The target is cystatin-A-like isoform X1 from Dysidea avara.

Target sequence: MTRRKCDPVDPDDPTRFQRCTPPKQATSEIQSIADRVKVDAEKRLGKRFAMYKAIDYETQTVDGLNFKVKVQVSPQTPSYIELVVLRDLMGKYKLIKVESVNS

Starting nanobody, numbered sequentially along its chain: EVQLVESGGGQVETGGSLRLSCQASGSISGIDGMAWFRQRPGKEREFVATIYVFDGGTTYGSSVKGRFTISRDNAKSTVYLQMNSLKPEDTAVYYCYAGLRDDESWGQGTQVTVSS

A model of the two together, with the target as the first chain:
């Protein structure tokens, strides 16, 4: 069972209901997206990350695109956070959610 | 702060093509994405297309999908809107938009008129 689930965007319009894609290995572009919200993630968790390496990600079509990114924040386990970053139609990246996660 | 200057508007017949340009200046390294919006006569400003900086993704409004293409030059200072198969209902003032983390910028607009 996956740790993270994608909720429907609009339950009254099944063509807009989207699952997350299967996880993919993070690219340099995904790292850039994660970097864009790093300060916000640190602030919400009350931490300063010495390590911040995107590991994998999933996407979900909404009004825009959600990036659900697993980020390693220290070399020791459990040392991950999970970001939900909205790429909205107005050309902006917004941190929607961040939480500490196991492996 | 970012300043945006549109160009390339004008008059064209139905079925024709135009290419709009938007040149960004100022603190352009902070831009997350750039977009085109339009305001048709008597209508509210509406979304046309967006291009995103980090992954180069694009998205389009349903009324222009398949006819319009947004792109960005390699220097990342200019965004284009290639408009093909133009219709009279595409007549509007077209505005360039830049999204930044905590701010946004709009161009002054360029008129596109599509005659019958």
């Amino acid at each position: 069972m996956t740790r993270r689930k994608c909720d429907p965007v609009d339950p009254d319009d099944p063509t807009r209901f989207q699952r997350c894609t299967p996880p993919k290995q993070a690219t340099s572009e995904i790292q850039s997206i994660a970097d864009r919200v790093k300060v916000d993630a640190e602030k919400r968790l009350g931490k300063r990350f010495a390590m911040y390496k995107a590991i994998d990600y999933e996407t979900q079509t909404v009004d825009g695109l959600n990036f659900k990114v697993k980020v390693q924040v220290s070399p020791q386990t459990p040392s991950y956070i999970e970001l939900v970053v909205l790429r909205d139609l107005m050309g902006k990246y917004k941190l929607i959610k961040v939480e500490s996660v196991n492996s | 702060e970012v300043q945006l200057v549109e160009s390339g508007g004008g008059q064209v017949e139905t079925g024709g093509s135009l290419r709009l340009s938007c040149q960004a200046s100022g603190s352009i390294s902070g831009i997350d994405g750039m977009a085109w919006f339009r305001q048709r006569p008597g209508k509210e400003r509406e979304f046309v297309a967006t291009i995103y900086v980090f992954d180069g993704g694009t998205t389009y409004g349903s009324s222009v999908k398949g006819r319009f293409t947004i792109s960005r030059d390699n220097a990342k200072s200019t965004v284009y809107l290639q408009m093909n198969s133009l219709k009279p209902e595409d007549t509007a003032v077209y505005y360039c938009y830049a999204g930044l983390r905590d701010d946004e910028s709009w161009g002054q607009g360029t008129q596109v008129t599509v005659s019958s």

Every structure and binding outcome here is a prediction from a modelled interface, not a measurement.

## Variant 1: position 52

The prediction for Y to N at position 52, in CDR2, is unfavorable for binding. Y52 rests against target R87 and G91 and hydrogen-bonds to the backbone of target D88. With asparagine, the binder cannot be placed reliably. Although asparagine can form hydrogen bonds, it probably lacks the reach and packing surface of the ring. The starting sequence remains the working design.

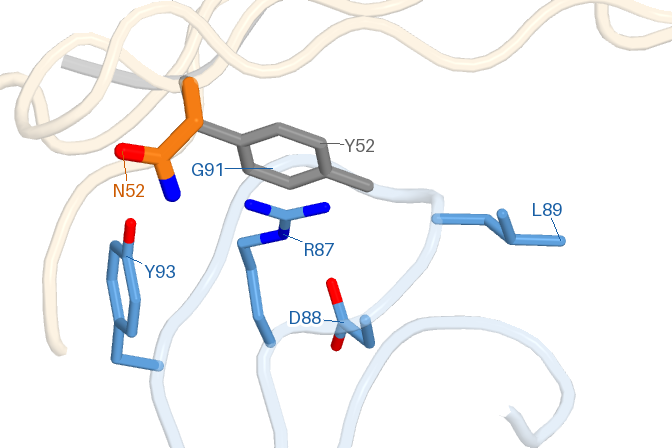
Y to N at position 52, overlaid on the earlier pose near target R87, D88 and G91, with the old side chain gray, the new one orange and target residues blue. These views use one predicted model apiece and draw its polar contacts as dashes; the text goes by what most predictions agree on, which may be fewer bonds.

## Variant 2: position 99

What G to A at position 99 does is boost predicted binding. This CDR3 glycine only grazes target M90 and K92, whereas alanine packs against target G91 and K92. Binder T50 and Y52 also gain packing against target L89, and Y52 adds a hydrogen bond to its backbone. The added methyl group may fill a small gap and settle the neighboring contacts. A99 joins the working design.

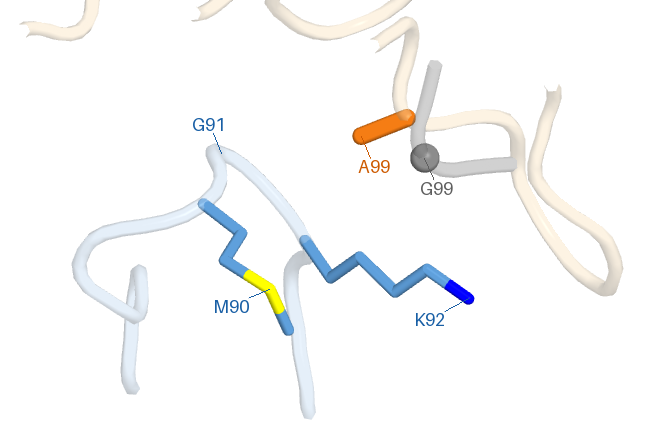
G to A at position 99, beside target M90, G91 and K92.

## Variant 3: position 55

Bearing D to E at position 55, in CDR2, the binder is predicted to bind far less strongly. D55 forms a salt bridge with target R87, and the glutamate variant has no dependable binding geometry. Since the charge is preserved, the extra length is the likely problem. D55 stays.

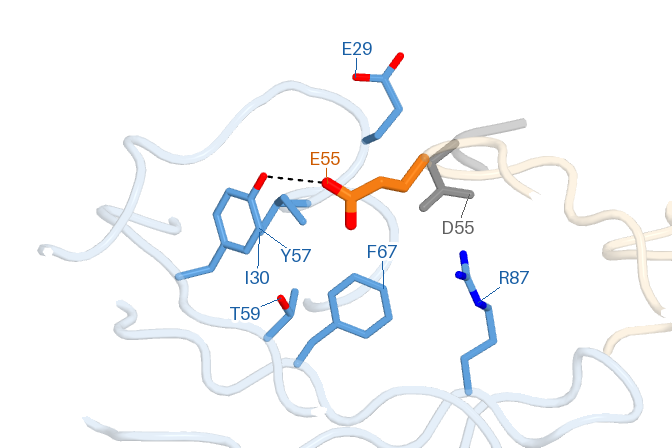
D to E at position 55, with target E29, F67 and R87.

## Variant 4: position 54

Per the model, binding after F to L at position 54 moves upward. In the working design, this CDR2 phenylalanine touches S32 and I33 on a target helix and Y93 on a target strand. Leucine keeps those partners and recovers a contact with target R36 seen in the starting design. Its branched, nonpolar side chain may fit this surface better than a flat ring. L54 is carried forward.

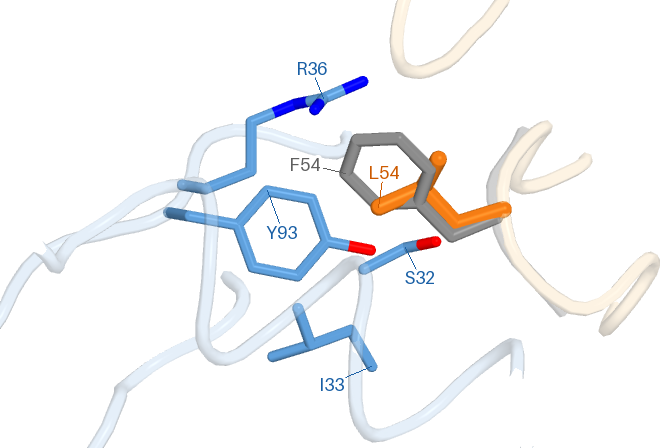
F to L at position 54, among target S32, I33, R36 and Y93.

## Variant 5: position 55

In this binder, D to S at position 55 sharply reduces predicted binding. D55 lies against target E29 while pairing with target R87, and with serine no convincing complex emerges. A short, neutral side chain cannot make that salt bridge. Taken with the glutamate result, this suggests that both charge and length matter, and D55 is retained.

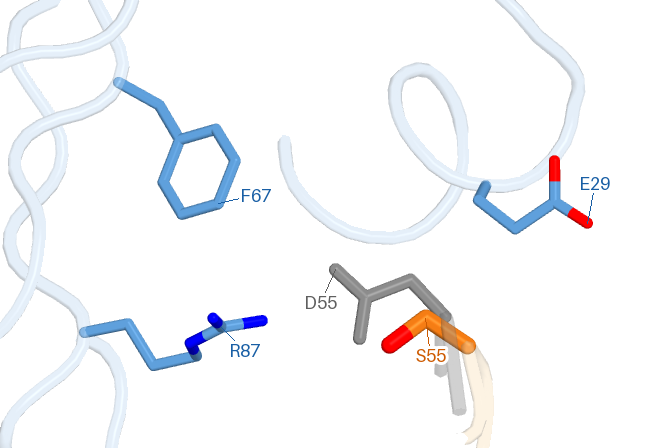
D to S at position 55, overlaid on the earlier pose near target E29, F67 and R87.

## Variant 6: position 54

For L to T at position 54, the computed effect on binding is strongly unfavorable. L54 spans target S32, I33, R36 and Y93, but the threonine variant's position on the target is uncertain. Smaller and more polar, threonine probably cannot cover the same patch. The working design keeps leucine.

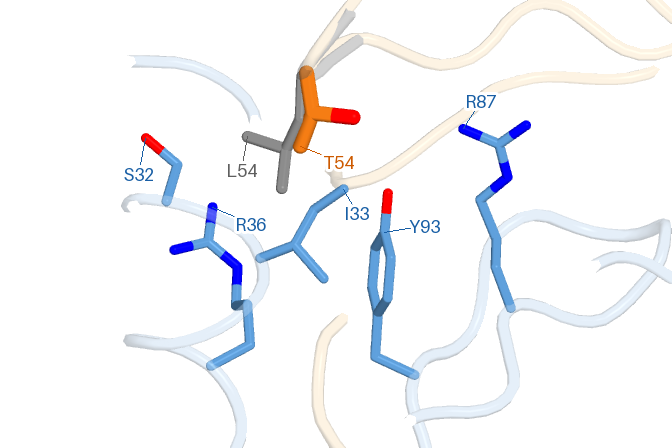
L to T at position 54, superimposed on the earlier pose with target S32, I33, R36 and Y93.

## Variant 7: position 97

What Y to W at position 97 does is greatly weaken modelled binding. Y97, in CDR3, packs against target loop residue M90, which the binder's framework F37 also contacts. Tryptophan yields no trustworthy arrangement. Its larger ring system may crowd the methionine, though the missing hydroxyl could also matter. Y97 stays.

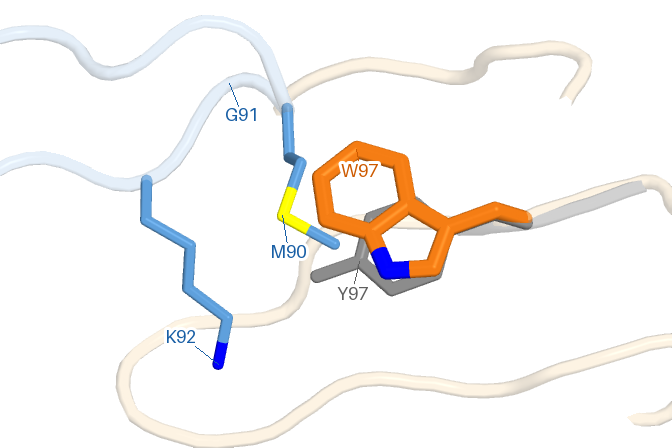
Y to W at position 97, overlaid on the earlier pose beside target M90, G91 and K92.

## Variant 8: position 33

With G to Y at position 33, in CDR1, the binder is expected to hold the target much more weakly. G33 lightly brushes target M90 and G91, and the tyrosine variant cannot be positioned with confidence. A lightly touching glycine may be valuable for the room it leaves, which a bulky ring would take away. G33 is kept.

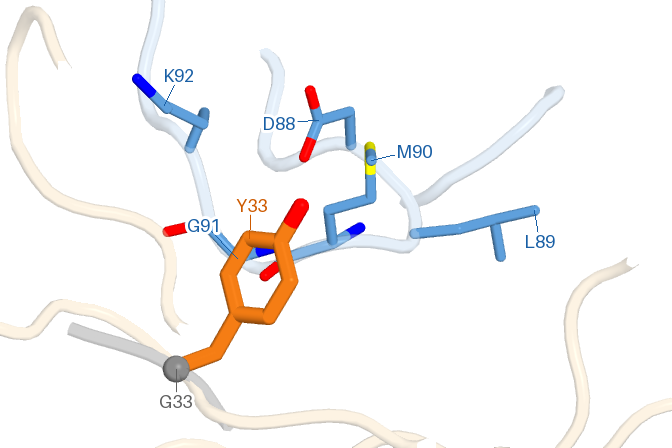
G to Y at position 33, laid over the earlier pose along target D88 through K92.

## Variant 9: position 54

After L to H at position 54, modelled binding falls far below that of the working design. Leucine's packing against target S32, I33, R36 and Y93 gives way to an unresolved interface. Histidine, like threonine, is more polar than leucine, which supports the idea that this patch prefers a hydrophobic partner. L54 remains.

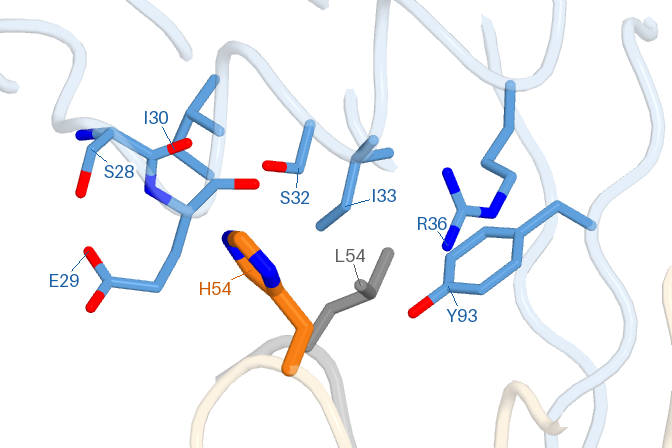
L to H at position 54, overlaid on the earlier pose near target S32, I33, R36 and Y93.

## Variant 10: positions 33, 54, 100 and 103

Together, G to D at position 33, L to F at position 54, L to D at position 100 and D to N at position 103 greatly reduce predicted binding. Beforehand, G33 skims target M90 and G91, and L54 covers the patch around target I33. In CDR3, L100 grazes target K92 and D103 makes a backbone hydrogen bond to it. The variant gives no reliable complex, so no single mutation can be blamed. None is adopted.

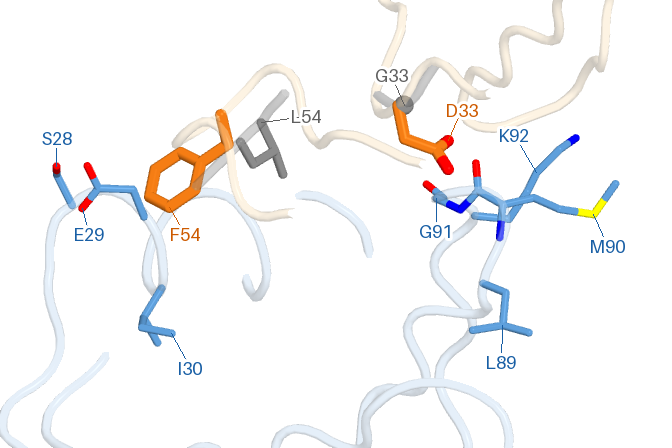
L to F at position 54 and G to D at position 33, overlaid on the earlier pose with target E29, I30, M90 and G91.

## Variant 11: positions 34, 57, 102 and 103

For M to T at position 34, G to A at position 57, D to R at position 102 and D to G at position 103, the combined prediction for binding is favorable. Position 34, in CDR1, has no lasting target contact before or after. A57, in CDR2, gains a faint touch on target R87, while R102 loses the faint touch that D102 had on target K92. G103 preserves the backbone hydrogen bond to K92, so that bond evidently does not need the aspartate side chain.

These small shifts do not explain the gain, and the credit belongs to the set. All four mutations enter the working design.

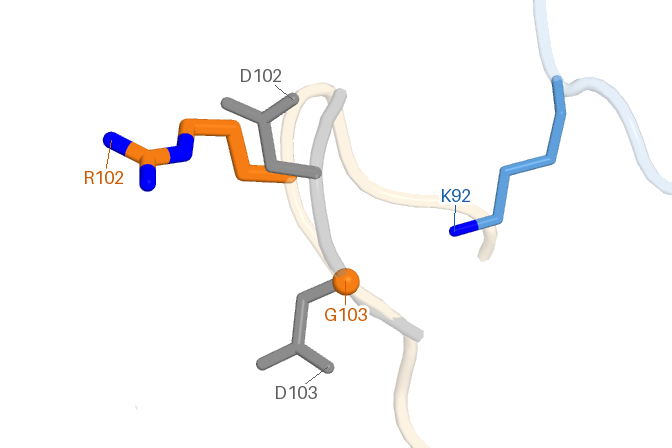
D to G at position 103 and D to R at position 102, with target K92.

## Variant 12: position 57

What A to F at position 57 does is cut predicted binding steeply. Phenylalanine, like alanine, only grazes target R87. Elsewhere, binder D32 loses its packing against target R36, and binder L54 trades target S32 and R36 for E29. The ring seems to shift the binder on the helix while adding little of its own. A57 stays.

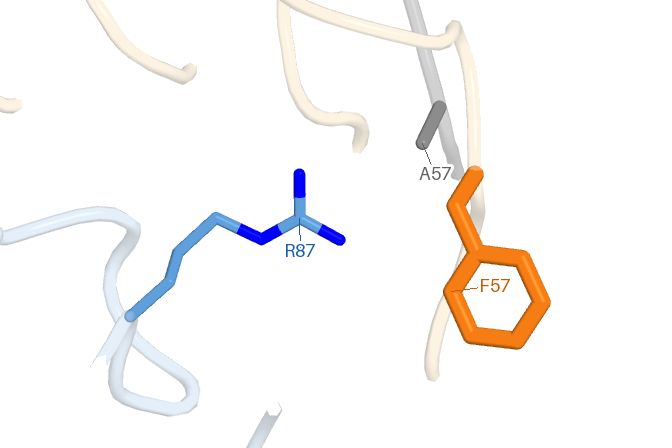
A to F at position 57, near target R87.

## Variant 13: position 101

Carrying R to Y at position 101, in CDR3, the binder is predicted to bind less strongly. R101 packs against target R36 even though both are positively charged. Tyrosine keeps the packing and removes the apparent repulsion, so the contacts do not account for the loss. Nearby like charges are not always worth removing, and R101 is retained.

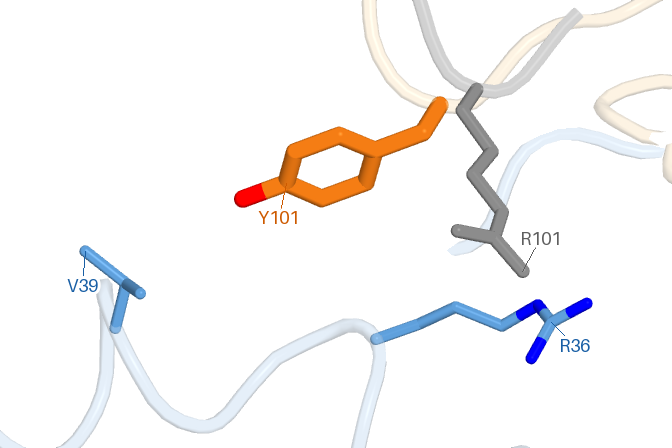
R to Y at position 101, with target R36 and V39.

## Variant 14: position 100

In the model, L to D at position 100 moves binding sharply downward. L100 makes only glancing contact with target K92, yet aspartate leaves the binder without a credible placement, despite its complementary charge. Leucine may help shape CDR3, though the contacts cannot establish this. The mutation may also have contributed to the loss in variant 10. L100 stays.

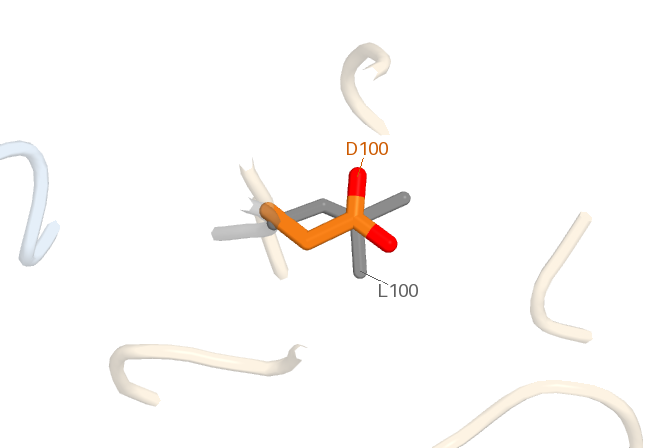
L to D at position 100, with no target residue near enough to draw.

## Variant 15: position 101

In this binder, R to K at position 101 reduces computed binding. Lysine still packs against target R36, with the same pairing of like charges, but binder L54 leaves target S32, R36 and Y93 and picks up E29. Since tyrosine also falls short, arginine's long reach and flat guanidinium group may help orient the binder. The working design keeps R101.

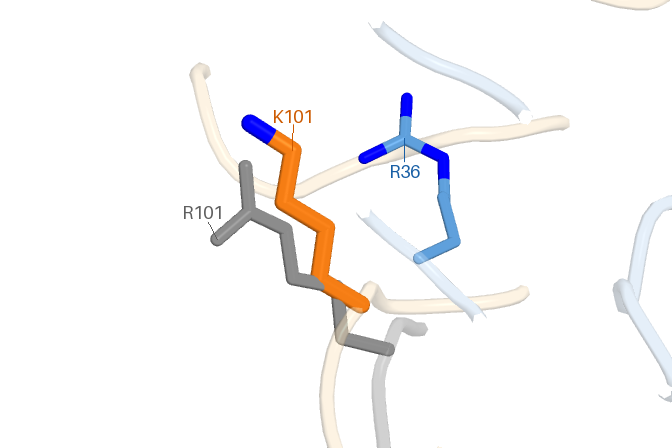
R to K at position 101, beside target R36.

## Variant 16: positions 52, 55, 59 and 100

The predicted effect on binding of Y to F at position 52, D to I at position 55, T to K at position 59 and L to M at position 100 is highly unfavorable. No well-defined complex results. Phenylalanine lacks the hydroxyl of Y52, which may cost the hydrogen bonds to the target backbone at D88 and L89, and isoleucine cannot form a salt bridge with target R87. T59's packing against target L89 and L100's light touch on target K92 may also be disturbed. These effects cannot be separated, and the set is dropped.

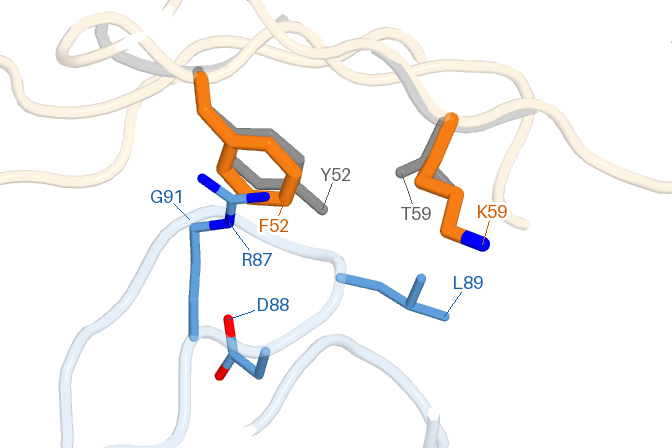
Y to F at position 52 and T to K at position 59, overlaid on the earlier pose with target R87, D88, L89 and G91.

## Variant 17: position 54

What L to F at position 54 does is lower predicted binding. The ring keeps target I33 but exchanges S32, R36 and Y93 for E29, I30 and F67. Binder D32 also stops packing against target R36, and binder Y52 loses its hydrogen bond to the backbone of target D88. Accommodating the ring appears to cost contacts elsewhere. As in variant 4, leucine is preferred, and it stays.

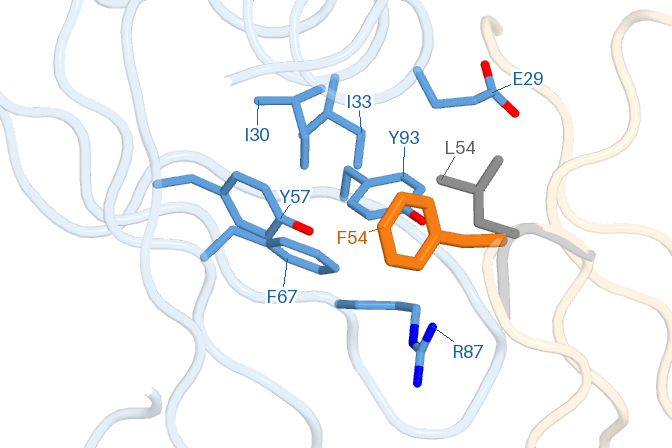
L to F at position 54, with the earlier binder laid onto the new pose near target E29, I30, I33 and F67.

## The final design

The best design is variant 11, which differs from the start by T34, L54, A57, A99, R102 and G103. It is predicted to bind far better than the starting nanobody, with moderate confidence in the modelled interface.

Final sequence: EVQLVESGGGQVETGGSLRLSCQASGSISGIDGTAWFRQRPGKEREFVATIYVLDGATTYGSSVKGRFTISRDNAKSTVYLQMNSLKPEDTAVYYCYAALRRGESWGQGTQVTVSS

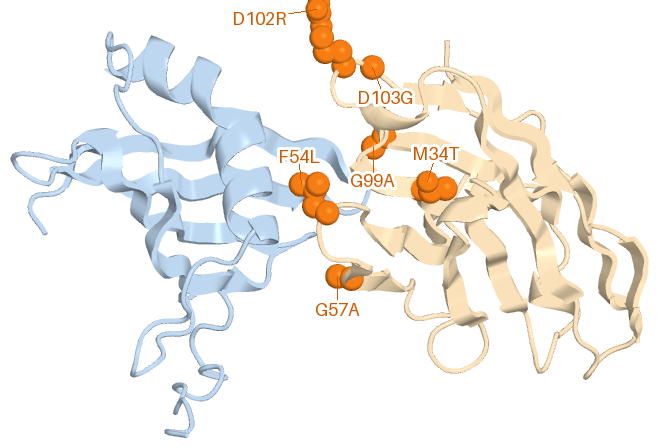
The whole final complex, with the target pale blue, the binder pale orange and side chains that differ from the start as orange spheres.

The predictions favor a binder that fits closely around the target's L89–M90 loop and its flanking strands. Binder Y52 supplies an aromatic ring and, with T50, hydrogen bonds to the target backbone. Binder T59 meets L89, while F37 and Y97 offer aromatic surfaces to M90. Small binder residues suit the close approaches: glycine at 33 and alanine at 99. Position 103 reaches target K92 through a backbone hydrogen bond, for which glycine suffices.

At the target helix, the model prefers a medium-sized aliphatic side chain, leucine, at binder position 54, with binder D32 forming a salt bridge to target R36 and binder R101 packing against it. Target R87 is best matched by a short acidic side chain, aspartate, at binder position 55.

The predictions disfavor added aromatic bulk at binder positions 33, 57 and 97, polar residues at 54, asparagine at 52 and aspartate at 100. They also disfavor glutamate at 55 and lysine at 101, suggesting that shape matters to this target even when charge is preserved.